# Designing a minibinder for a Microviridae nonstructural protein

The site on this target, a nonstructural protein from an unclassified member of the Microviridae, mixes exposed hydrophobic side chains with charges of both signs. A binder has to cover the greasy surface while offering suitable partners to the charged groups it takes out of water.

Target sequence: MIFQIYSIRDALSGFMTPVIEQNDAIAMRNFAMACDRMSSSNSLMVFRPRDFSFYRIGTFDSDSGLVVPVTPIELVCDGLSVGGKSDA

Starting binder, 90 residues long: STPEEDQRELAEILAGALRDDIAQARSQAGVNPDAARVAEELREVLEALERGEIELEDATKRAIAIAEGTGVLTADQLRQLRRILEEVRQ

This is the structural model for those sequences.
């Protein structure tokens, strides 16, 4: 089975540890929940969403263990587009 | 939001981060010789922060100093503490 590999990019500190999800819809929903003040406890993604972006960076084949990078990495969405605090 | 509201939110963000960091440090017991010390010292910072006995910037700097170089926290956890410090200083 082919899974997608995602990473949240913080504009000031770089890419976070990647996660694996089945598709963009599931991954985007999880990212959107993390950025949403109503769905998440206080976090920097809720506090400063404009610094965070969500990328698809590769694939993982669960039958072979093969990891294949996506080049160039693909912006799926950003923190402002999915929720979170827009200003202070 | 006001500067006072932002400081309150950042304090809550730091407290949440410290709880996760303490849990991570405790999970490293028996693997990393610094794990028990880092867990205890971070717990002391969290308690001081929650009691209002330490300022937010100083608490964040101390948490970084405790964990930095030990390998006890994940890379994401240490990066998060540094990002919180940047926000506090603005």
């Amino acid at each position: 089975m082919i899974f997608q590999i995602y990473s949240i990019r913080d504009a000031l500190s770089g890419f976070m540890t990647p996660v694996i999800e089945q598709n963009d819809a599931i991954a985007m929903r999880n990212f959107a929940m993390a950025c949403d003040r109503m769905s998440s406890s206080n976090s920097l993604m809720v506090f400063r969403p404009r610094d965070f972006s969500f990328y698809r960076i590769g694939t993982f084949d669960s039958d072979s263990g093969l990891v294949v990078p996506v080049t160039p990495i693909e912006l799926v969405c950003d923190g402002l587009s999915v929720g979170g605090k827009s200003d202070a | 939001s006001t500067p006072e509201e932002d400081q309150r939110e950042l304090a809550e963000i730091l407290a949440g981060a410290l709880r996760d960091d303490i849990a991570q440090a405790r999970s490293q017991a028996g693997v990393n010789p610094d794990a028990a010390r880092v867990a205890e010292e971070l717990r002391e910072v969290l308690e001081a922060l929650e009691r209002g006995e330490i300022e937010l910037e100083d608490a964040t700097k101390r948490a970084i100093a405790i964990a930095e170089g030990t390998g006890v926290l994940t890379a994401d956890q240490l990066r998060q503490l540094r990002r919180i410090l940047e926000e506090v200083r603005q």

All structures and binding changes described here are computed predictions, not experimental observations. Each step modifies the best design so far, called the reference, and is compared with it. Replacements are always in the binder, which meets the target through helices 1 and 4.

## The polar contacts of helices 1 and 4

The first step is E9Y+R83Y. Binder Glu9 forms a salt bridge with target Arg37 and rests on target Phe47, while binder Arg83 pairs with target Asp10 and Asp51 and lies against target Leu12 and Leu44. Predicted affinity for the variant goes down sharply. No reliable binding pose emerges, possibly because neutral tyrosines cannot replace the salt bridges.

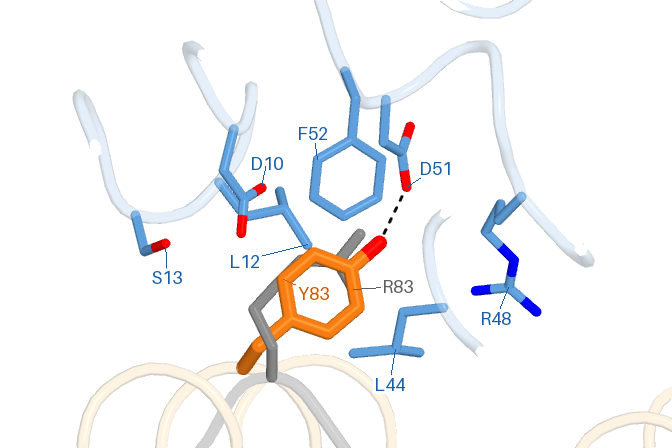
R83Y, with the old side chain in gray, the new one in orange, and target residues including Asp10, Leu12, Leu44 and Asp51 in blue. Here and below, any dashes link polar atoms that lie close in one sampled model; some don't hold up in repeat predictions, and the text doesn't count them.

E9L+R83Q exchanges the same salt-bridging residues for leucine and glutamine. Applied to this binder, the pair is predicted to be highly detrimental. The binder's placement is again uncertain. Lost charge pairing would fit both steps, though neither separates the two positions.

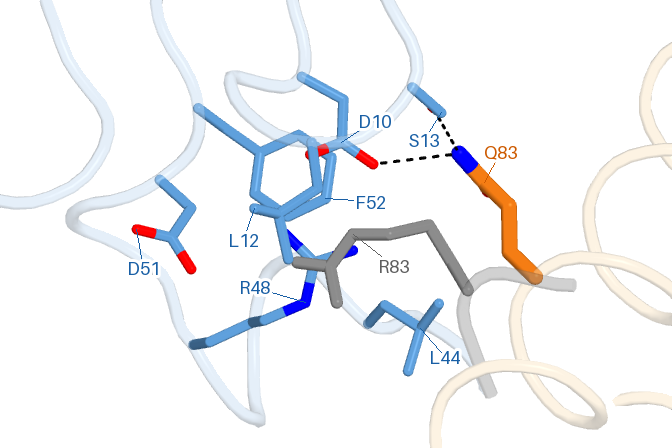
R83Q with target Asp10, Leu12, Leu44 and Asp51.

D76N neutralizes binder Asp76, which touches target Met16 and Thr17 and hydrogen-bonds to that threonine's side chain and backbone. The variant is predicted to bind less strongly. It has no dependable pose; perhaps the amide is a poorer hydrogen-bond acceptor here than the carboxylate.

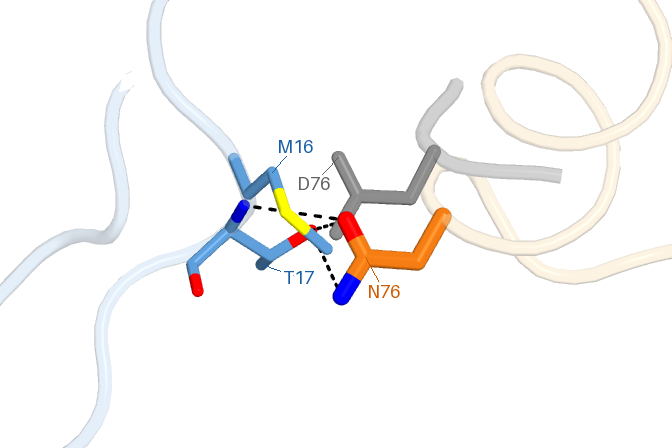
D76N with target Met16 and Thr17.

D76N+E87R repeats that replacement and reverses the charge of binder Glu87, which touches target Phe47 and pairs with target Arg48 but sits near the negative target Asp51. The prediction is a gain in affinity, and this variant becomes the reference.

Binder Arg87 now bridges to target Asp10 and Asp51 and lies against target Leu12, Leu44 and Phe47, although the positive target Arg48 is close. Binder Asn76 keeps a hydrogen bond to target Thr17, and binder Gln90 gains one to target Arg48. Meanwhile, binder Arg83 gives up target Leu12 and Asp51, and binder Arg79 stops resting on target Ser13. Since D76N alone was unfavorable, the gain likely comes from arginine matching the target's aspartates.

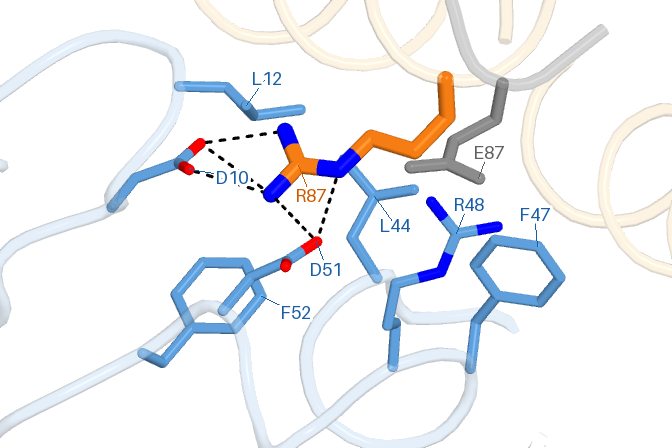
E87R with target Asp10, Leu12, Leu44, Phe47, Arg48 and Asp51.

## Around target Leu44 and Phe47

G16Y puts a large ring at binder Gly16, which has no steady contact with the target. The variant is expected to bind worse. Binder Tyr16 reaches target Ser43, Leu44 and Phe47, but the binder sits differently, suggesting that these contacts come at the expense of the earlier fit.

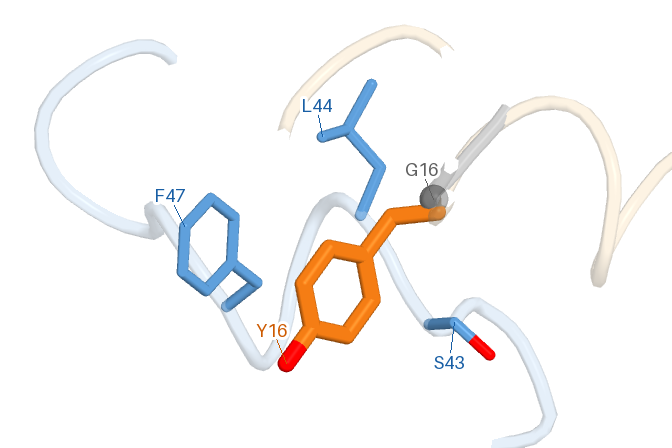
G16Y with target Ser43, Leu44 and Phe47, the old binder overlaid on the new pose.

I84S places a small polar side chain where binder Ile84 leans on target Leu44. Predicted affinity falls steeply. No trustworthy pose is found, plausibly because serine cannot provide the hydrophobic surface that a leucine needs.

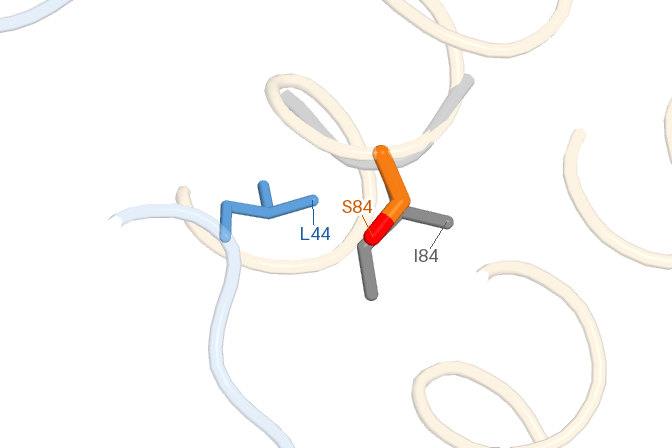
I84S with target Leu44.

I13T alters binder Ile13, which in the reference nestles among target Asn42, Ser43, Leu44 and Phe47. The replacement is predicted to be very damaging to binding, and the pose is unresolved. Threonine keeps isoleucine's branching but is shorter and more polar, so it probably fills this space poorly.

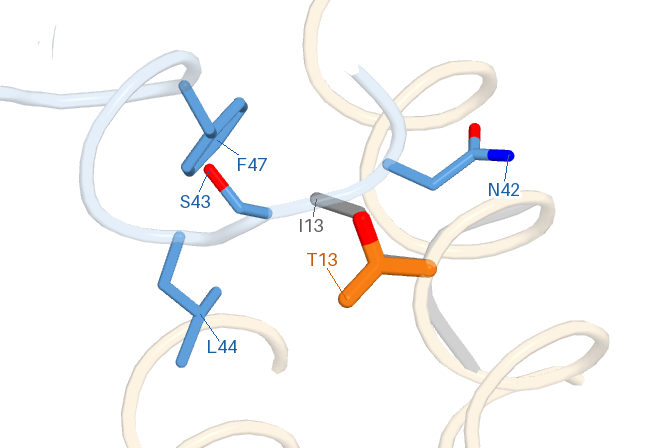
I13T overlaid on the earlier design's pose, with target Asn42, Ser43, Leu44 and Phe47.

I84W enlarges binder Ile84 at its contact with target Leu44. This variant is expected to bind far less strongly, and it cannot be placed with confidence. Together with the serine result, this suggests that the position needs the right size and shape as well as hydrophobicity.

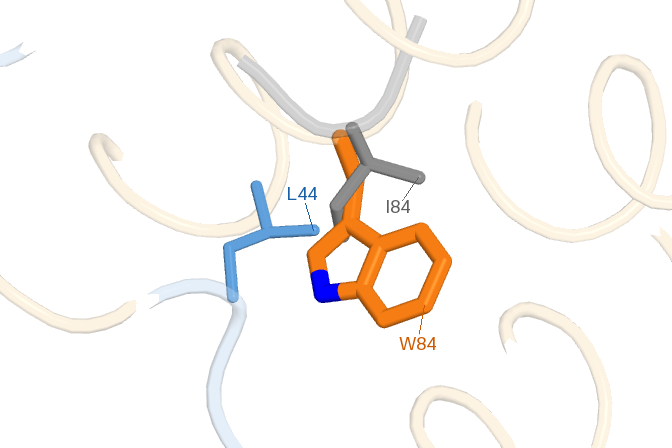
I84W with target Leu44.

E9Q+Q80F removes the charge that binder Glu9 offers target Arg37 and adds a ring at binder Gln80, which only grazes target Leu44. The computed result is a loss in affinity. Binder Phe80 meets target Ser40, Ser41 and Leu44, and binder Asp20 gains a hydrogen bond to target Ser40. However, binder Gln9 retains only target Phe47, and binder Ile13 loses target Asn42. The added packing may not repay the missing salt bridge.

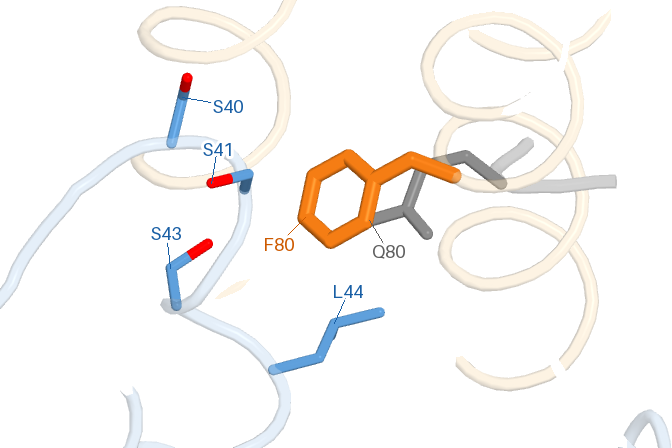
Q80F with target Ser40, Ser41, Ser43 and Leu44.

## The helix 4 arginines and the middle of helix 1

R79V+R83D replaces binder Arg79, now hydrogen-bonded to the backbone of target Phe15, and binder Arg83, now resting on target Met16. The variant is predicted to bind much worse and has no clear pose. Valine's side chain cannot hydrogen-bond, and aspartate may be repelled by target Asp10; either could contribute.

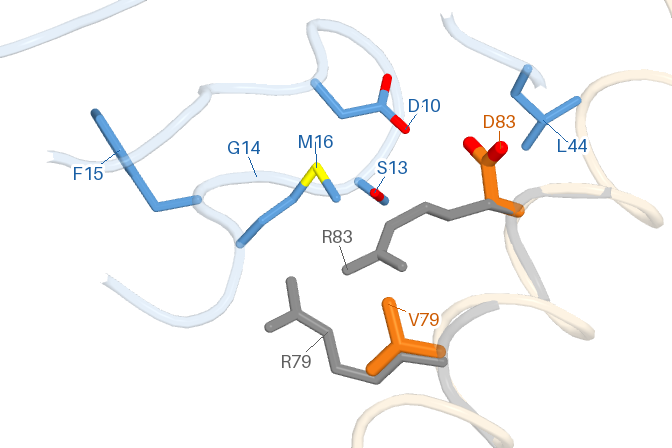
R79V+R83D overlaid on the earlier design's pose, with target Asp10, Ser13, Phe15 and Met16.

I13T+R87K changes two binder residues that touch target Leu44 and Phe47: Ile13 and the salt-bridging Arg87. Predicted affinity drops greatly, with no reliable pose. I13T was already very costly alone, so this step says little about lysine.

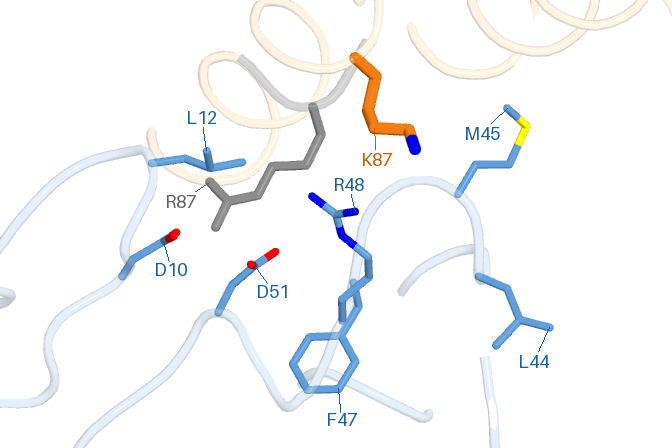
R87K with target Asp10, Leu12, Leu44, Phe47 and Asp51.

E12R+R87D reverses the charges of binder Glu12, which just brushes target Asn42, and binder Arg87, the partner of target Asp10 and Asp51. The combination is predicted to be strongly detrimental. There is no convincing pose to inspect, but an aspartate facing those target aspartates is a likely source of repulsion. The share due to E12R is unknown.

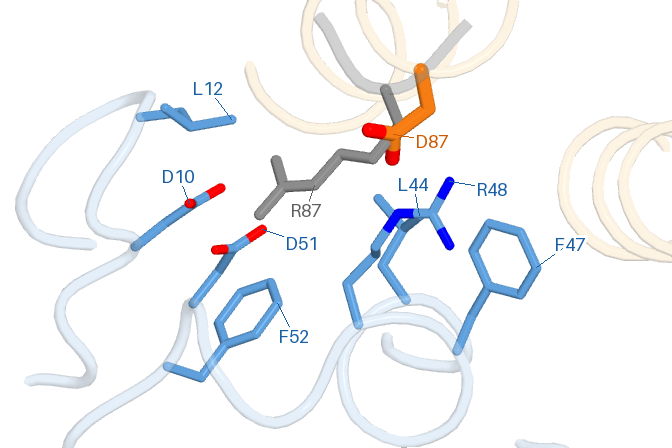
R87D with target Asp10, Arg48 and Asp51.

I13Y+Q80V enlarges binder Ile13, set against target Asn42, Ser43, Leu44 and Phe47, and shortens binder Gln80 at the fringe of target Leu44. The variant is expected to bind far more weakly, and its placement is uncertain. Tyrosine may be too bulky for the space isoleucine fills, though valine could also be responsible.

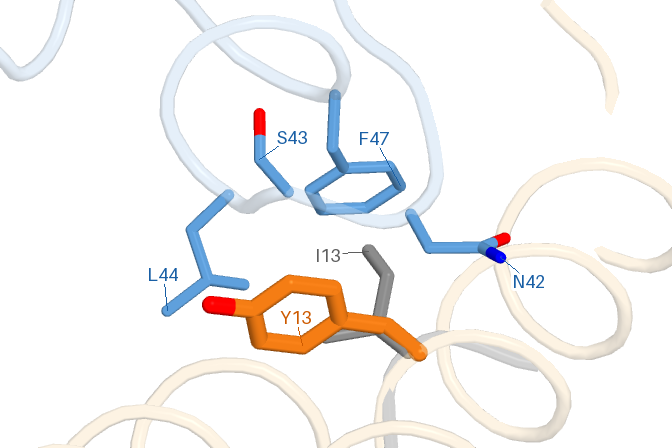
I13Y overlaid on the earlier design's pose, with target Asn42, Ser43, Leu44 and Phe47.

## From target Leu12 to target Arg48

E86L replaces binder Glu86, which lies against target Leu12. The computed outcome is a large gain in affinity, and the variant becomes the reference. Binder Leu86 keeps that contact and also reaches target Ser13. A hydrocarbon side chain probably suits the target leucine better than a carboxylate, which is costly to pull from water without a charged partner.

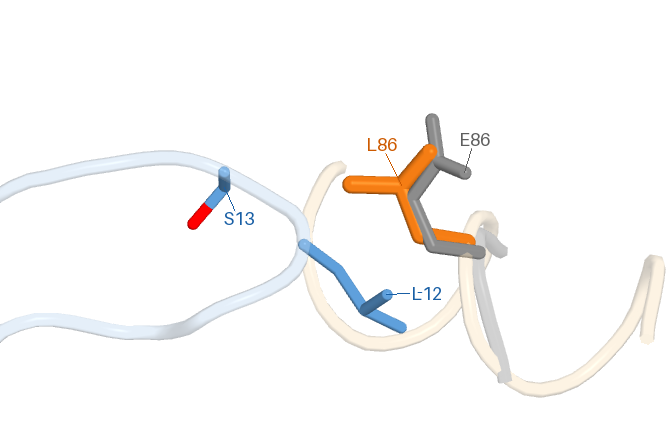
E86L with target Leu12 and Ser13.

D6Y changes binder Asp6, which in this reference touches target Phe47 and pairs with target Arg48. The variant is predicted to bind much worse. Binder Tyr6 contacts target Phe47 and Ala88, and binder Gln80 gains a hydrogen bond to target Asn42, but the salt bridge is gone. Binder Glu9 also loses its bridge to target Arg37, while binder Ile13 and Arg87 let go of target Asn42 and Phe47, respectively. The ring seems to disturb the wider interface.

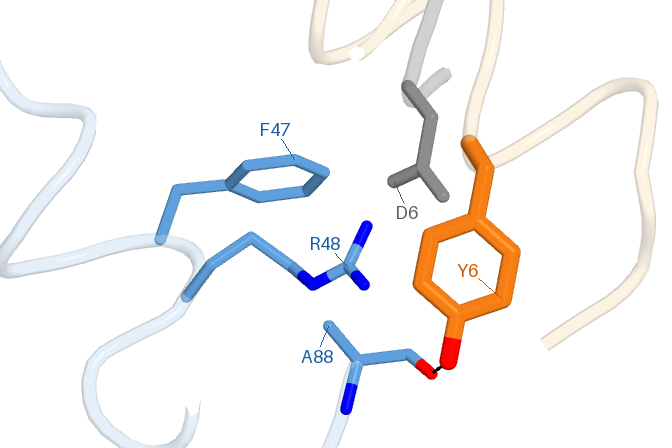
D6Y with target Phe47, Arg48 and Ala88.

R87K now comes alone, at the binder arginine that pairs with target Asp10 and Asp51 and covers target Leu12, Leu44 and Phe47. Predicted affinity goes down by a wide margin. Lysine keeps the salt bridges and the contact with target Leu12 but loses the remaining packing. Charge alone thus appears insufficient: arginine's longer reach and flat guanidinium group probably matter too.

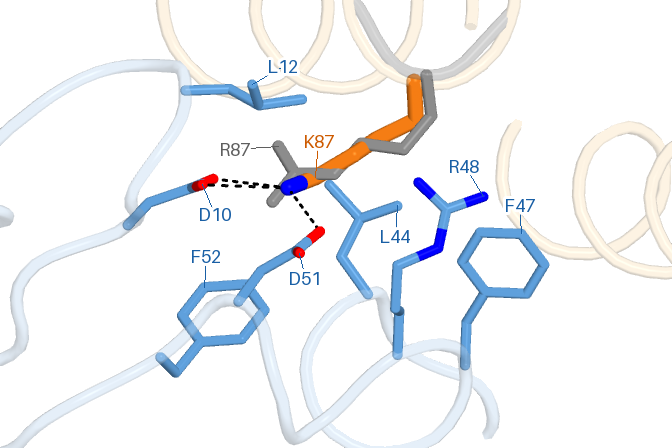
R87K with target Asp10, Leu12, Leu44, Phe47 and Asp51.

## Along helix 1

G16Y+Q24E changes binder Gly16 and Gln24, neither of which holds a lasting target contact. Applied to this binder, the pair is predicted to be beneficial, and it joins the reference. Binder Tyr16 rests on target Asn42, while binder Glu24 has no steady partner. The contacts do not explain why this outcome differs from that of G16Y alone. That step lacked both Q24E and E86L, so neither new replacement can take sole credit.

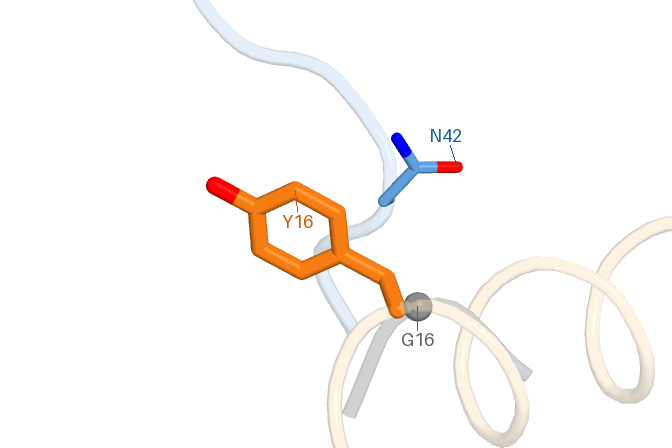
G16Y with target Asn42.

E9D+E12L shortens binder Glu9, the partner of target Arg37 and Phe47, and puts leucine at binder Glu12, which skims target Asn42. The variant is predicted to bind much less strongly. The binder takes a different pose, in which its Asp9 pairs with target Arg48 and its Leu12 touches target Phe47. Aspartate may be too short for the original bridge, or the new leucine may draw the helix out of position.

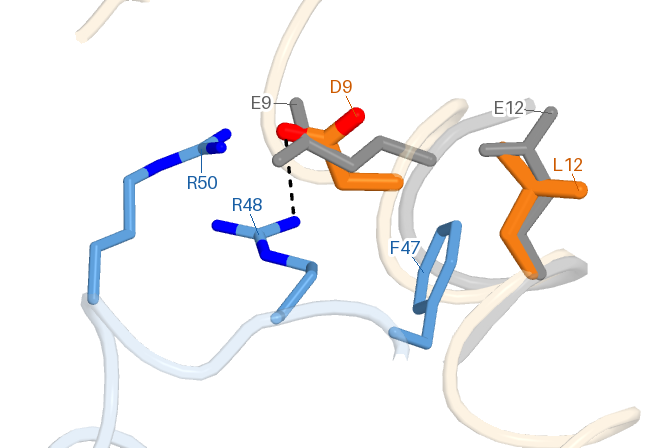
E9D+E12L with target Phe47, Arg48 and Arg50, the old binder overlaid on the new pose.

## The interface as a whole

The best design carries G16Y+Q24E+D76N+E86L+E87R. Its interface is confidently modelled, and it is predicted to bind far better than the starting binder.

Final sequence: STPEEDQRELAEILAYALRDDIAEARSQAGVNPDAARVAEELREVLEALERGEIELEDATKRAIAIAEGTGVLTANQLRQLRRILLRVRQ

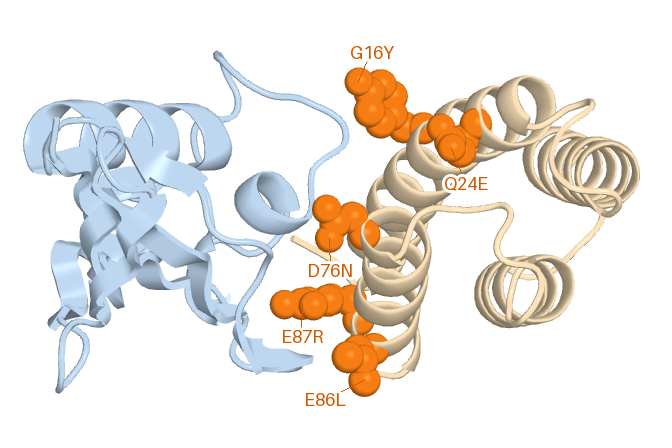
The final complex, with the target in pale blue, the binder in pale orange, and side chains that differ from the start as orange spheres.

The predictions favor arginine at binder position 87, where it both pairs with target Asp10 and Asp51 and covers the adjoining hydrophobic surface. They favor medium-sized aliphatic side chains around it: binder Leu86 against target Leu12, binder Ile84 against target Leu44, and binder Ile13 against target Leu44 and Phe47.

Among the binder's polar residues, they favor keeping Asp6 near target Phe47 and Arg48 and, on the evidence of paired replacements only, Glu9, Arg79 and Arg83. Binder Asn76, Tyr16 and Glu24 are supported only in the combinations tried.

The changes to avoid, by these predictions, are small polar or bulky aromatic residues at binder positions 13 and 84, lysine or aspartate at position 87, and added hydrophobic contacts that cost a salt bridge or shift the pose.